# Shaping an antibody interface with ribosomal protein bL12

The target is a large ribosomal subunit protein bL12 C-terminal domain-containing protein.

Target sequence: MEGEYFALVCDGVPILVVLTDTGPNLLEAVKVVSRHTGLSLWHSKLLLGDLPATLLDDVTGDRAERLITDLRTVGAAAEIRYR

Starting antibody Fv, numbered sequentially along each chain: VH: EVKLHQSGAELVNPGASVKISCKAPGYSLINKAMEWVKQRPGHGLEWIGEIFLRHSDTNYNEKFKDKATFTADTSSNTAYMQLSSLTSDDSAVYYCAKENKNYWGQGTTVTVSS VL: DIELTQSPSSMYASLGERVTITCKASQDIDKYLNWFQQKPGKSPKTLIYHTNKLQDGVPSRFSGSGSGQDYSLIISSLEFEDMGIYYCLQYETDTMTFGGGTKLELK

Predicted starting complex, target first:
């Protein structure tokens, strides 16, 4: 996609990944989020302190599933949402 | 696509202050951090710090803690950086950025007259 | 603060060459390292996040590797549009730091 204004329909806007539960180990969930989003650990800690939290926006299903899978390994839960 | 839009170039006197704005029209920033970066000609990129817009939590590079102040207006979806006590060393291009997407503002040139 | 040392500070390369740019951290940063490209007159652009993850829209000729203190950005076959300055950034600590940059020039 080019840098032009995002069309109303955002037909190419696929999905969101929303964290609903950090699980039993907040720090491990923070690390998973930081790795997949590129967010700093500082930012990731703040984001996960206020659930539900949008972790990825406008991403492919493959990227979303990788994040959700890794979150599950640390006991966290996230879901895909469609706009 | 979401683009970050910064306020325009500033020409200011030494000792003055300047406030740079950064906003993303059509996209909520409330659950996002905004980062600020300085670039002087020939000096590369320097990270100034970040603000988490929901609660205005700030994280400053210690080098800039007495120079830069971050604020945000979540109702207008806008982050701000104020630079105080300007000197010639503060003449630079300043960027805002979101790390989780490949979006940077267009840069704001600040020129401190000698 | 964590110091990032990029090598080389500048280099010349020919179209089609494999280019490697390195970033060495003053301490273990556990793969919390991003790579950016900046073309003249333009804002920086993220290429690689978390050492080796390709940002959406970035050509597959770019890749990253590394662990501990030693990291590399690789361009498998240089194209004209790849000229510019490359920066690494560490975000393992709360105070993020950039490397000094590597200027990549044709020839």
């Amino acid at each position: 996609m080019e840098g032009e204004y995002f069309a109303l329909v955002c037909d190419g806007v696929p999905i969101l990944v929303v964290l609903t539960d950090t699980g039993p180990n907040l720090l491990e969930a923070v690390k998973v989020v930081s790795r997949h989003t590129g967010l700093s650990l500082w930012h990731s800690k703040l984001l996960l302190g206020d659930l539900p939290a949008t972790l990825l926006d406008d991403v492919t299903g493959d990227r979303a599933e990788r994040l959700i899978t890794d979150l599950r390994t640390v006991g966290a839960a996230a879901e895909i949402r469609y706009r | 696509e979401v683009k970050l839009h910064q306020s325009g170039a500033e020409l200011v006197n030494p000792g003055a202050s300047v406030k740079i704005s950064c906003k993303a029209p059509g996209y909520s920033l409330i659950n996002k951090a905004m980062e600020w970066v300085k670039q002087r000609p020939g000096h590369g990129l320097e990270w100034i710090g970040e603000i988490f817009l929901r609660h205005s939590d700030t994280n400053y590079n210690e080098k800039f803690k007495d120079k830069a102040t971050f604020t945000a207006d979540t109702s207008s979806n806008t982050a701000y950086m104020q630079l105080s006590s300007l000197t010639s060393d503060d003449s630079a291009v300043y960027y805002c950025a979101k790390e989780n997407k490949n979006y940077w503002g267009q840069g704001t040139t600040v020129t401190v007259s000698s | 603060d964590i110091e990032l040392t990029q090598s080389p500070s500048s280099m010349y390369a020919s179209l089609g060459e494999r280019v490697t740019i390195t970033c060495k951290a003053s301490q273990d940063i556990d793969k919390y390292l991003n790579w950016f490209q900046q073309k003249p007159g333009k804002s920086p652009k993220t290429l690689i996040y978390h050492t080796n993850k390709l940002q959406d829209g970035v050509p597959s000729r770019f890749s990253g590797s590394g662990s501990g203190q030693d990291y590399s950005l690789i361009i498998s076959s240089l194209e004209f549009e790849d000229m510019g300055i490359y920066y690494c950034l560490q975000y393992e600590t709360d105070t993020m730091t950039f490397g000094g940059g590597t200027k990549l020039e044709l020839k």

All structures and changes in binding described here are computed predictions, not laboratory measurements.

## CDR-H3 and CDR-H2

The first design makes the change heavy N100M in CDR-H3, where Asn100 only grazes target Thr37 and Leu39. There is reason to expect that it makes binding stronger. Met100 has no lasting target contact. Elsewhere, the backbone hydrogen bond to target His43 passes from heavy Ala33 to heavy Asn31, which also replaces heavy Phe52 against target Leu47, and heavy Arg54 stops packing against target Asp50. The benefit may therefore be indirect. This design becomes the parent sequence.

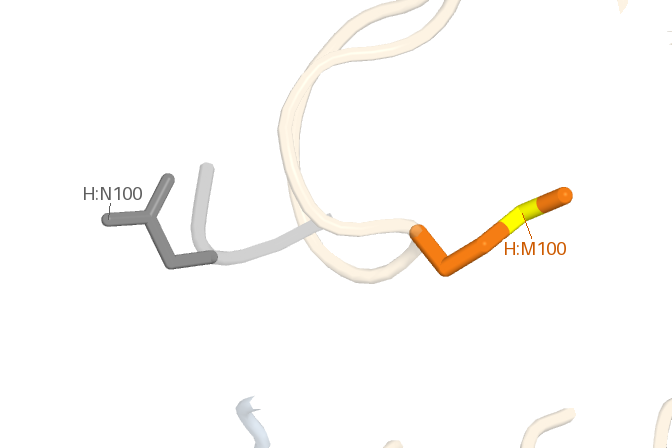
Heavy N100M, with the old binder laid onto the new pose and no target residue near enough to draw; close-ups show old side chains gray, new ones orange and target residues blue. In every panel, a dashed line is a polar contact in that particular model; only those that persist from model to model count as bonds in the text.

Next door, heavy Glu99 rests against target Leu39 and His43. Heavy E99N is worth a look, because it is predicted to impair binding greatly. The complex cannot be modelled reliably, leaving no new contacts to inspect. Asparagine is shorter and uncharged, so reach, charge or both may matter here.

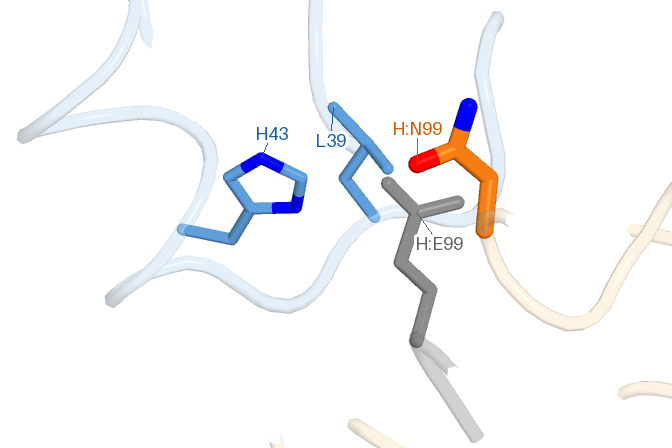
Heavy E99N with target Leu39 and His43.

In CDR-H2, heavy Asp57 lies against target Trp42 and Leu46. If heavy D57M is made, the antibody is expected to bind worse. Met57 keeps only the Leu46 contact. Although both target residues are hydrophobic, a small polar side chain may fit beside them more easily.

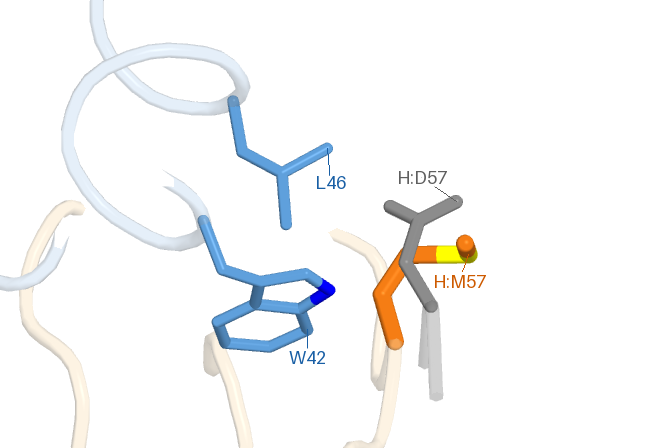
Heavy D57M with target Trp42 and Leu46.

## Around target Ser40 and Trp42

The light Y91L design is built from the parent sequence, whose CDR-L3 Tyr91 contacts target Leu39 and Ser40. It is predicted to be the stronger binder. Leu91 touches only Ser40, while heavy Arg54 regains its packing against target Asp50. A smaller hydrophobic side chain may let the partners settle together more comfortably. The parent sequence now carries heavy N100M and light Y91L.

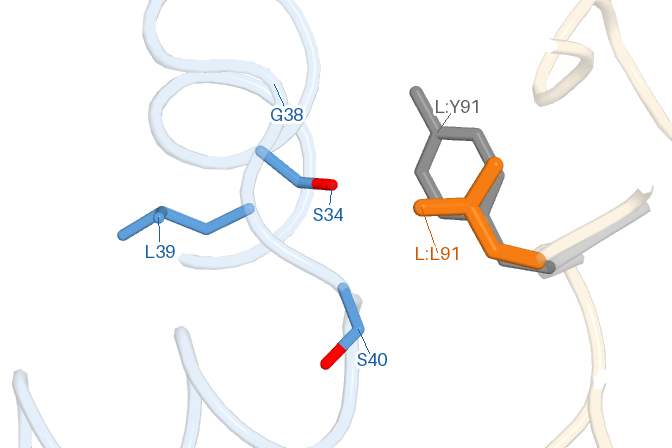
Light Y91L with target Ser34, Gly38, Leu39 and Ser40.

Heavy D57F replaces the aspartate beside target Trp42 and Leu46 with an aromatic residue. As far as predicted binding goes, it is strongly detrimental. Like methionine, Phe57 keeps Leu46 and loses Trp42. Both substitutes add bulk and remove a negative charge, and either effect could be responsible.

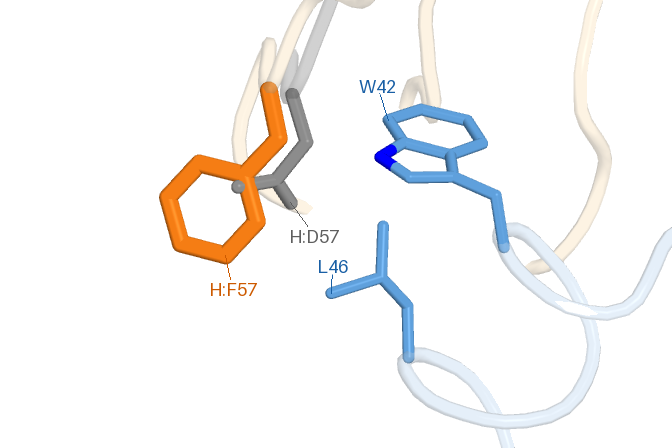
Heavy D57F with target Trp42 and Leu46.

Light Met96, in CDR-L3, just brushes target Ser40. There is reason to expect that light M96R makes binding much weaker. Arg96 touches Ser40 just as faintly, and heavy Asn31 loses target Leu47. These contacts hardly explain so large an effect. Possibly a charge is poorly tolerated near the junction of the heavy and light chains.

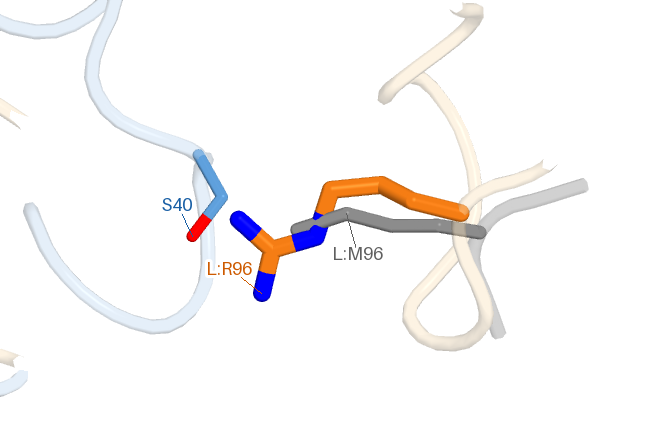
Light M96R with target Ser40.

## CDR-H3 and the target loop at Leu39

The next design combines heavy E99N, heavy M100N and light M96R. In the parent sequence, Glu99 contacts target Leu39 and His43, Met100 has no stable target partner, and Met96 grazes target Ser40. The combination merits a look, because it sharply impairs modelled binding. The antibody shifts on the target: Asn99 loses its contacts, Asn100 meets Leu39, Arg96 hydrogen-bonds to Ser40, and heavy Asn31 releases target His43 and Leu47. Two of these changes are unfavorable alone, and the new hydrogen bond apparently cannot compensate.

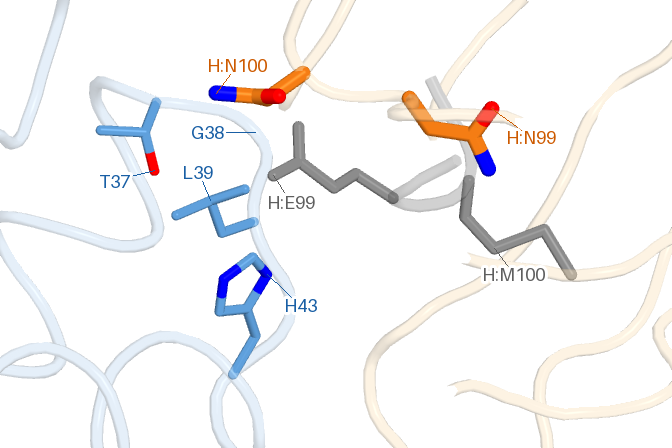
Heavy E99N and M100N with target Thr37, Gly38, Leu39 and His43.

Heavy M100N alone restores the original asparagine in place of a methionine with no persistent target contact. If this change is made, the antibody is predicted to bind worse. Asn100 packs against target Thr37 and Leu39, and heavy Lys101 bonds to the backbone of target Asp57 and leaves the like-charged target Arg63. The bond to target His43 returns to heavy Ala33, and heavy Asn31 loses target Leu47. Several of these shifts look attractive, so methionine's advantage may lie in loop shape rather than direct contact.

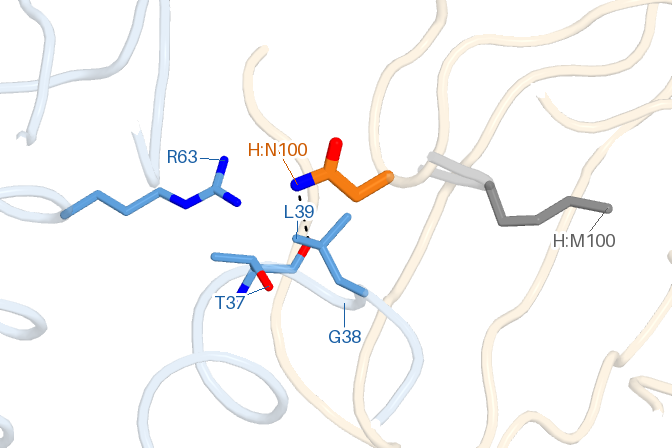
Heavy M100N with target Thr37, Gly38, Leu39 and Arg63, the old binder laid onto the new pose.

A design with heavy R54K, E99N and M100N is built from the same parent sequence, where Arg54 contacts target Asp50, Glu99 contacts target Leu39 and His43, and Met100 holds nothing on the target. It is the weaker binder in the prediction. Lys54 forms a salt bridge with Asp50, and Asn100 bonds to the backbone of target Thr37, but Asn99 only skims the target. Light Tyr49 also gains a bond to the backbone of target His36. The loss is milder than with E99N alone, suggesting partial compensation.

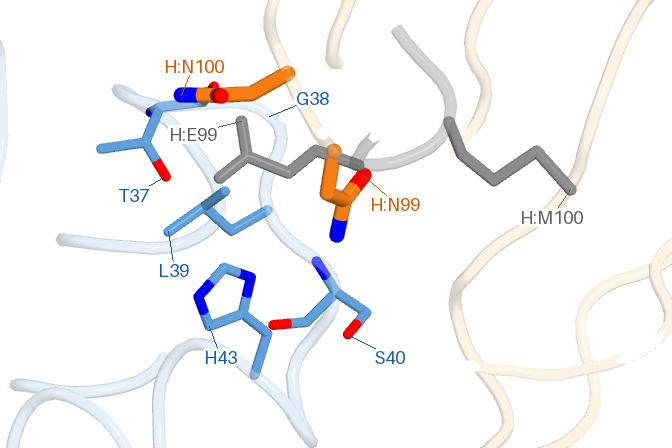
Heavy E99N and M100N with target Thr37, Gly38, Leu39, Ser40 and His43.

## CDR-H1 and target His43

Heavy Asn31 hydrogen-bonds through its backbone to target His43 and leans on target Leu47. As far as computed binding goes, heavy N31G is about neutral. Gly31 keeps the bond, which needs no side chain, and heavy Phe52 takes over Leu47. Heavy Glu50 gains a hydrogen bond to target Ser40, and light Asp56 a salt bridge to target Arg63. The asparagine side chain seems dispensable, but the parent sequence stays unchanged.

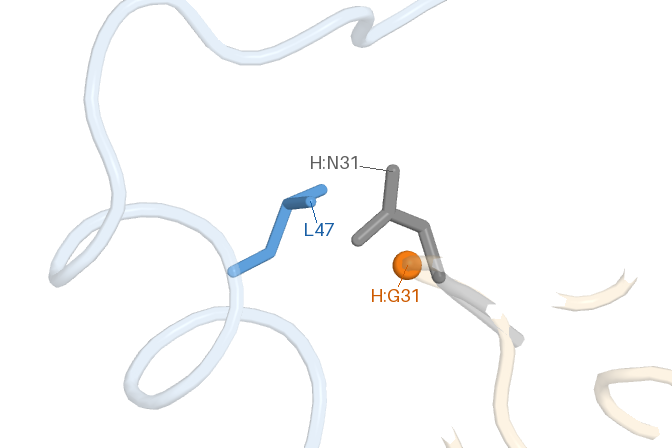
Heavy N31G with target Leu47.

Heavy K32H is next combined with heavy E99N and light M96R. Lys32 grazes target His43, Glu99 contacts target Leu39 and His43, and Met96 grazes target Ser40. There is reason to expect much weaker binding. His32 remains marginal, Asn99 keeps only Leu39, and Arg96 bonds to Serine 40 of the target. The two changes already unfavorable alone could account for this, leaving the effect of K32H unknown.

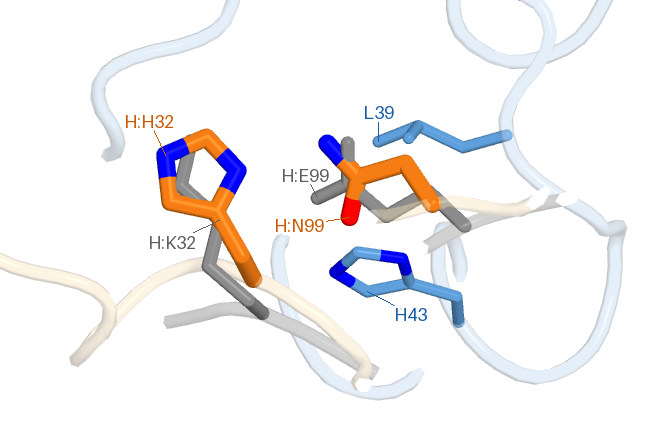
Heavy E99N and K32H with target Leu39 and His43.

Heavy N31W, heavy D57F and light H50M alter three loops. Asn31 contacts target His43 and Leu47, Asp57 contacts target Trp42 and Leu46, and His50 contacts target Arg35. The set deserves attention, because it is predicted to impair binding severely. No dependable arrangement of the complex emerges. D57F may be enough to explain the loss, so the other changes cannot be judged.

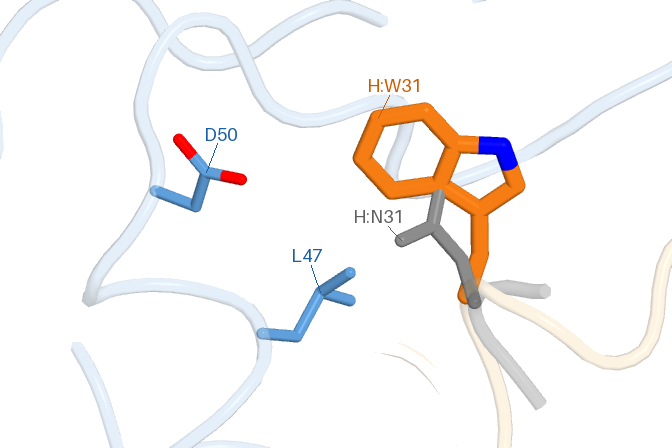
Heavy N31W with target Leu47 and Asp50, the variant laid onto the earlier design's pose.

## CDR-H2 and the light-chain loops

Heavy I51L, R54K and D57Y all fall in CDR-H2, where Ile51 brushes target Trp42, Arg54 meets target Asp50, and Asp57 meets target Trp42 and Leu46. If these changes are made, the antibody is expected to bind far worse. Leu51 stays peripheral, Lys54 forms a salt bridge with Asp50, Tyr57 keeps both neighbors, and heavy Asn31 loses target Leu47. If position 57 is responsible, losing Trp42 cannot be the whole reason; added bulk or lost charge fits all three substitutes.

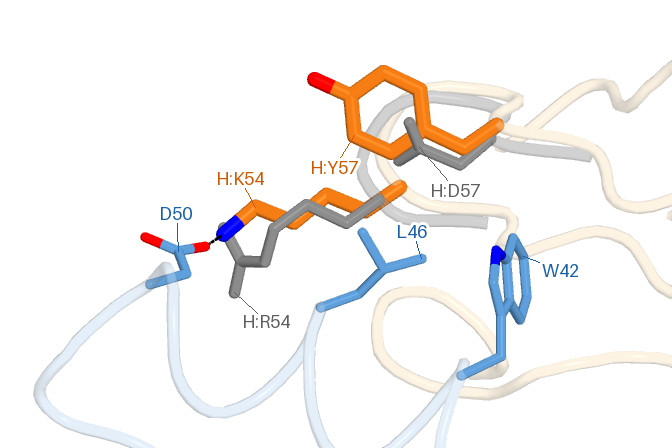
Heavy D57Y and R54K with target Trp42, Leu46 and Asp50.

The design with light L91M, E92N and D94E also comes from the parent sequence, where Leu91 contacts target Ser40, Glu92 grazes target Leu41, and Asp94 grazes target Trp42. It is modelled as the weaker binder. Each replacement touches the target much as before. Heavy Glu50 and light Met96 engage Ser40, while heavy Arg54 loses its packing against target Asp50. These contacts offer no clear explanation.

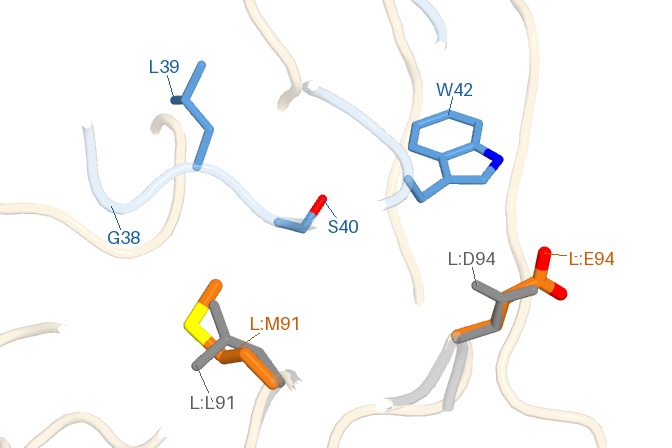
Light L91M and D94E with target Gly38, Leu39, Ser40 and Trp42.

Another design combines heavy N59R, heavy K101T and light K53G. Asn59 contacts target Trp42, and Lys53 contacts target Arg35. Lys101 lies against target Thr37 and Gly38, bonding to the Thr37 backbone, close to the positive target Arg63. For predicted binding, the combination is roughly neutral. Arg59 keeps Trp42 and bonds to target Ser40, while Thr101 and Gly53 have no lasting target contact. The new bond and relief of repulsion may offset the lost packing. None of these changes is kept.

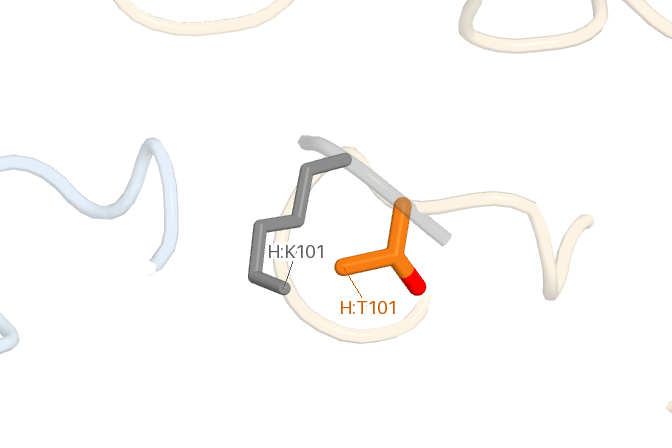
Heavy K101T, with the old binder laid onto the new pose and no target residue near enough to draw.

Heavy I51V, heavy F52Y and light D94L surround target Trp42. Ile51 and Asp94 only brush it, whereas Phe52 packs against it and target His43 and Leu46. There is reason to expect that these changes make binding stronger. Tyr52 preserves the packing and adds a hydrogen bond to target Asp50, Leu94 settles against Trp42, and Val51 stays marginal. Heavy His55 also reaches Asp50, and heavy Glu50 bonds to target Ser40. A hydroxyl facing a carboxylate and a leucine against an indole are both plausible contributors, though neither is tested alone. All three changes enter the parent sequence.

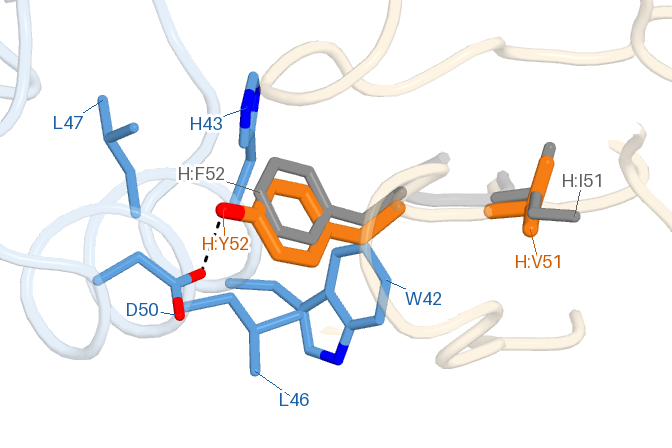
Heavy F52Y and I51V with target Trp42, His43, Leu46, Leu47 and Asp50.

## Around target Leu41 and His43

The next design carries heavy T58Y, heavy E99N and light Y32H. Thr58 grazes target Trp42, Glu99 contacts target Leu39 and His43, and Tyr32 rests on target Leu41. It is worth examining, because it greatly impairs predicted binding. Tyr58 remains marginal, Asn99 loses His43, and His32 only skims target Ser34 and Leu41. E99N is again a likely cause, perhaps compounded by looser packing at Leu41.

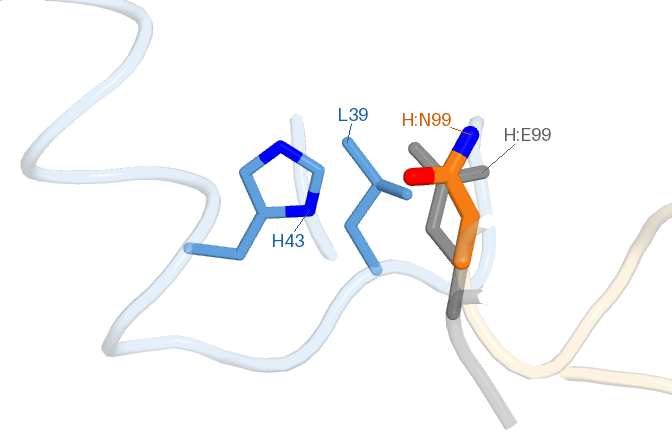
Heavy E99N with target Leu39 and His43.

Heavy K32N, heavy A33I and light H50Q replace a lysine that brushes target His43, an alanine packed against it, and a histidine against target Arg35. If they are made, the antibody is predicted to bind far worse. Ile33 and Gln50 keep their partners, but Asn32 loses touch. Heavy Asn31 releases target His43 and Leu47, and heavy Glu50 loses its bond to target Ser40. The branched isoleucine may displace CDR-H1, although its role is not isolated.

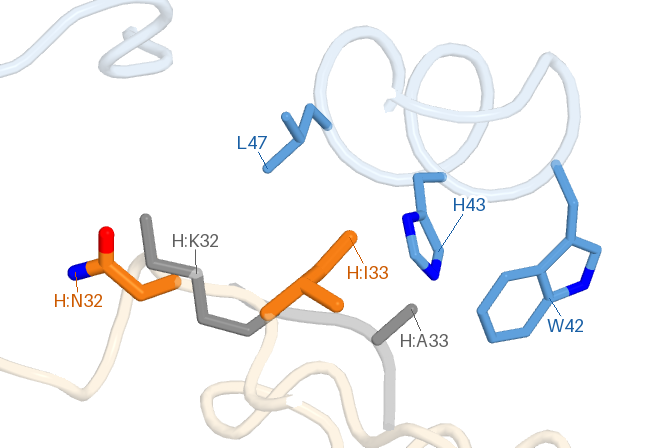
Heavy A33I and K32N with target Trp42, His43 and Leu47.

## The whole interface

The best design carries heavy I51V, F52Y and N100M with light Y91L and D94L. It is predicted to bind far better than the starting antibody, with moderate confidence in the modelled interface.

Final sequence: VH: EVKLHQSGAELVNPGASVKISCKAPGYSLINKAMEWVKQRPGHGLEWIGEVYLRHSDTNYNEKFKDKATFTADTSSNTAYMQLSSLTSDDSAVYYCAKEMKNYWGQGTTVTVSS VL: DIELTQSPSSMYASLGERVTITCKASQDIDKYLNWFQQKPGKSPKTLIYHTNKLQDGVPSRFSGSGSGQDYSLIISSLEFEDMGIYYCLQLETLTMTFGGGTKLELK

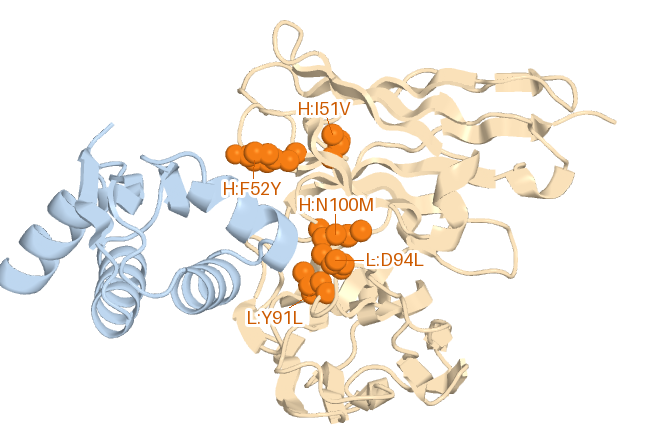
The final complex, with the target pale blue, the binder pale orange and side chains that differ from the start as orange spheres.

The predictions favor a binder that encloses the target helix bearing Trp42, His43 and Leu46. An aromatic ring at heavy 52 touches all three, with heavy Glu50, Asp57 and Asn59 and hydrophobic light Leu94 around Trp42. Hydrogen-bond donors and positive charge, from heavy Tyr52, Arg54 and His55, suit target Asp50. Target His43 is met by heavy Glu99, a small heavy Ala33 and the backbone of heavy 31, while light Tyr32, Tyr49 and His50 cover target Leu41, Arg63 and Arg35, respectively.

They also favor methionine over asparagine at heavy 100 and leucine over tyrosine at light 91, even though each touches less of the target. They argue against bulky uncharged residues at heavy 57, asparagine in place of glutamate at heavy 99, and arginine at light 96.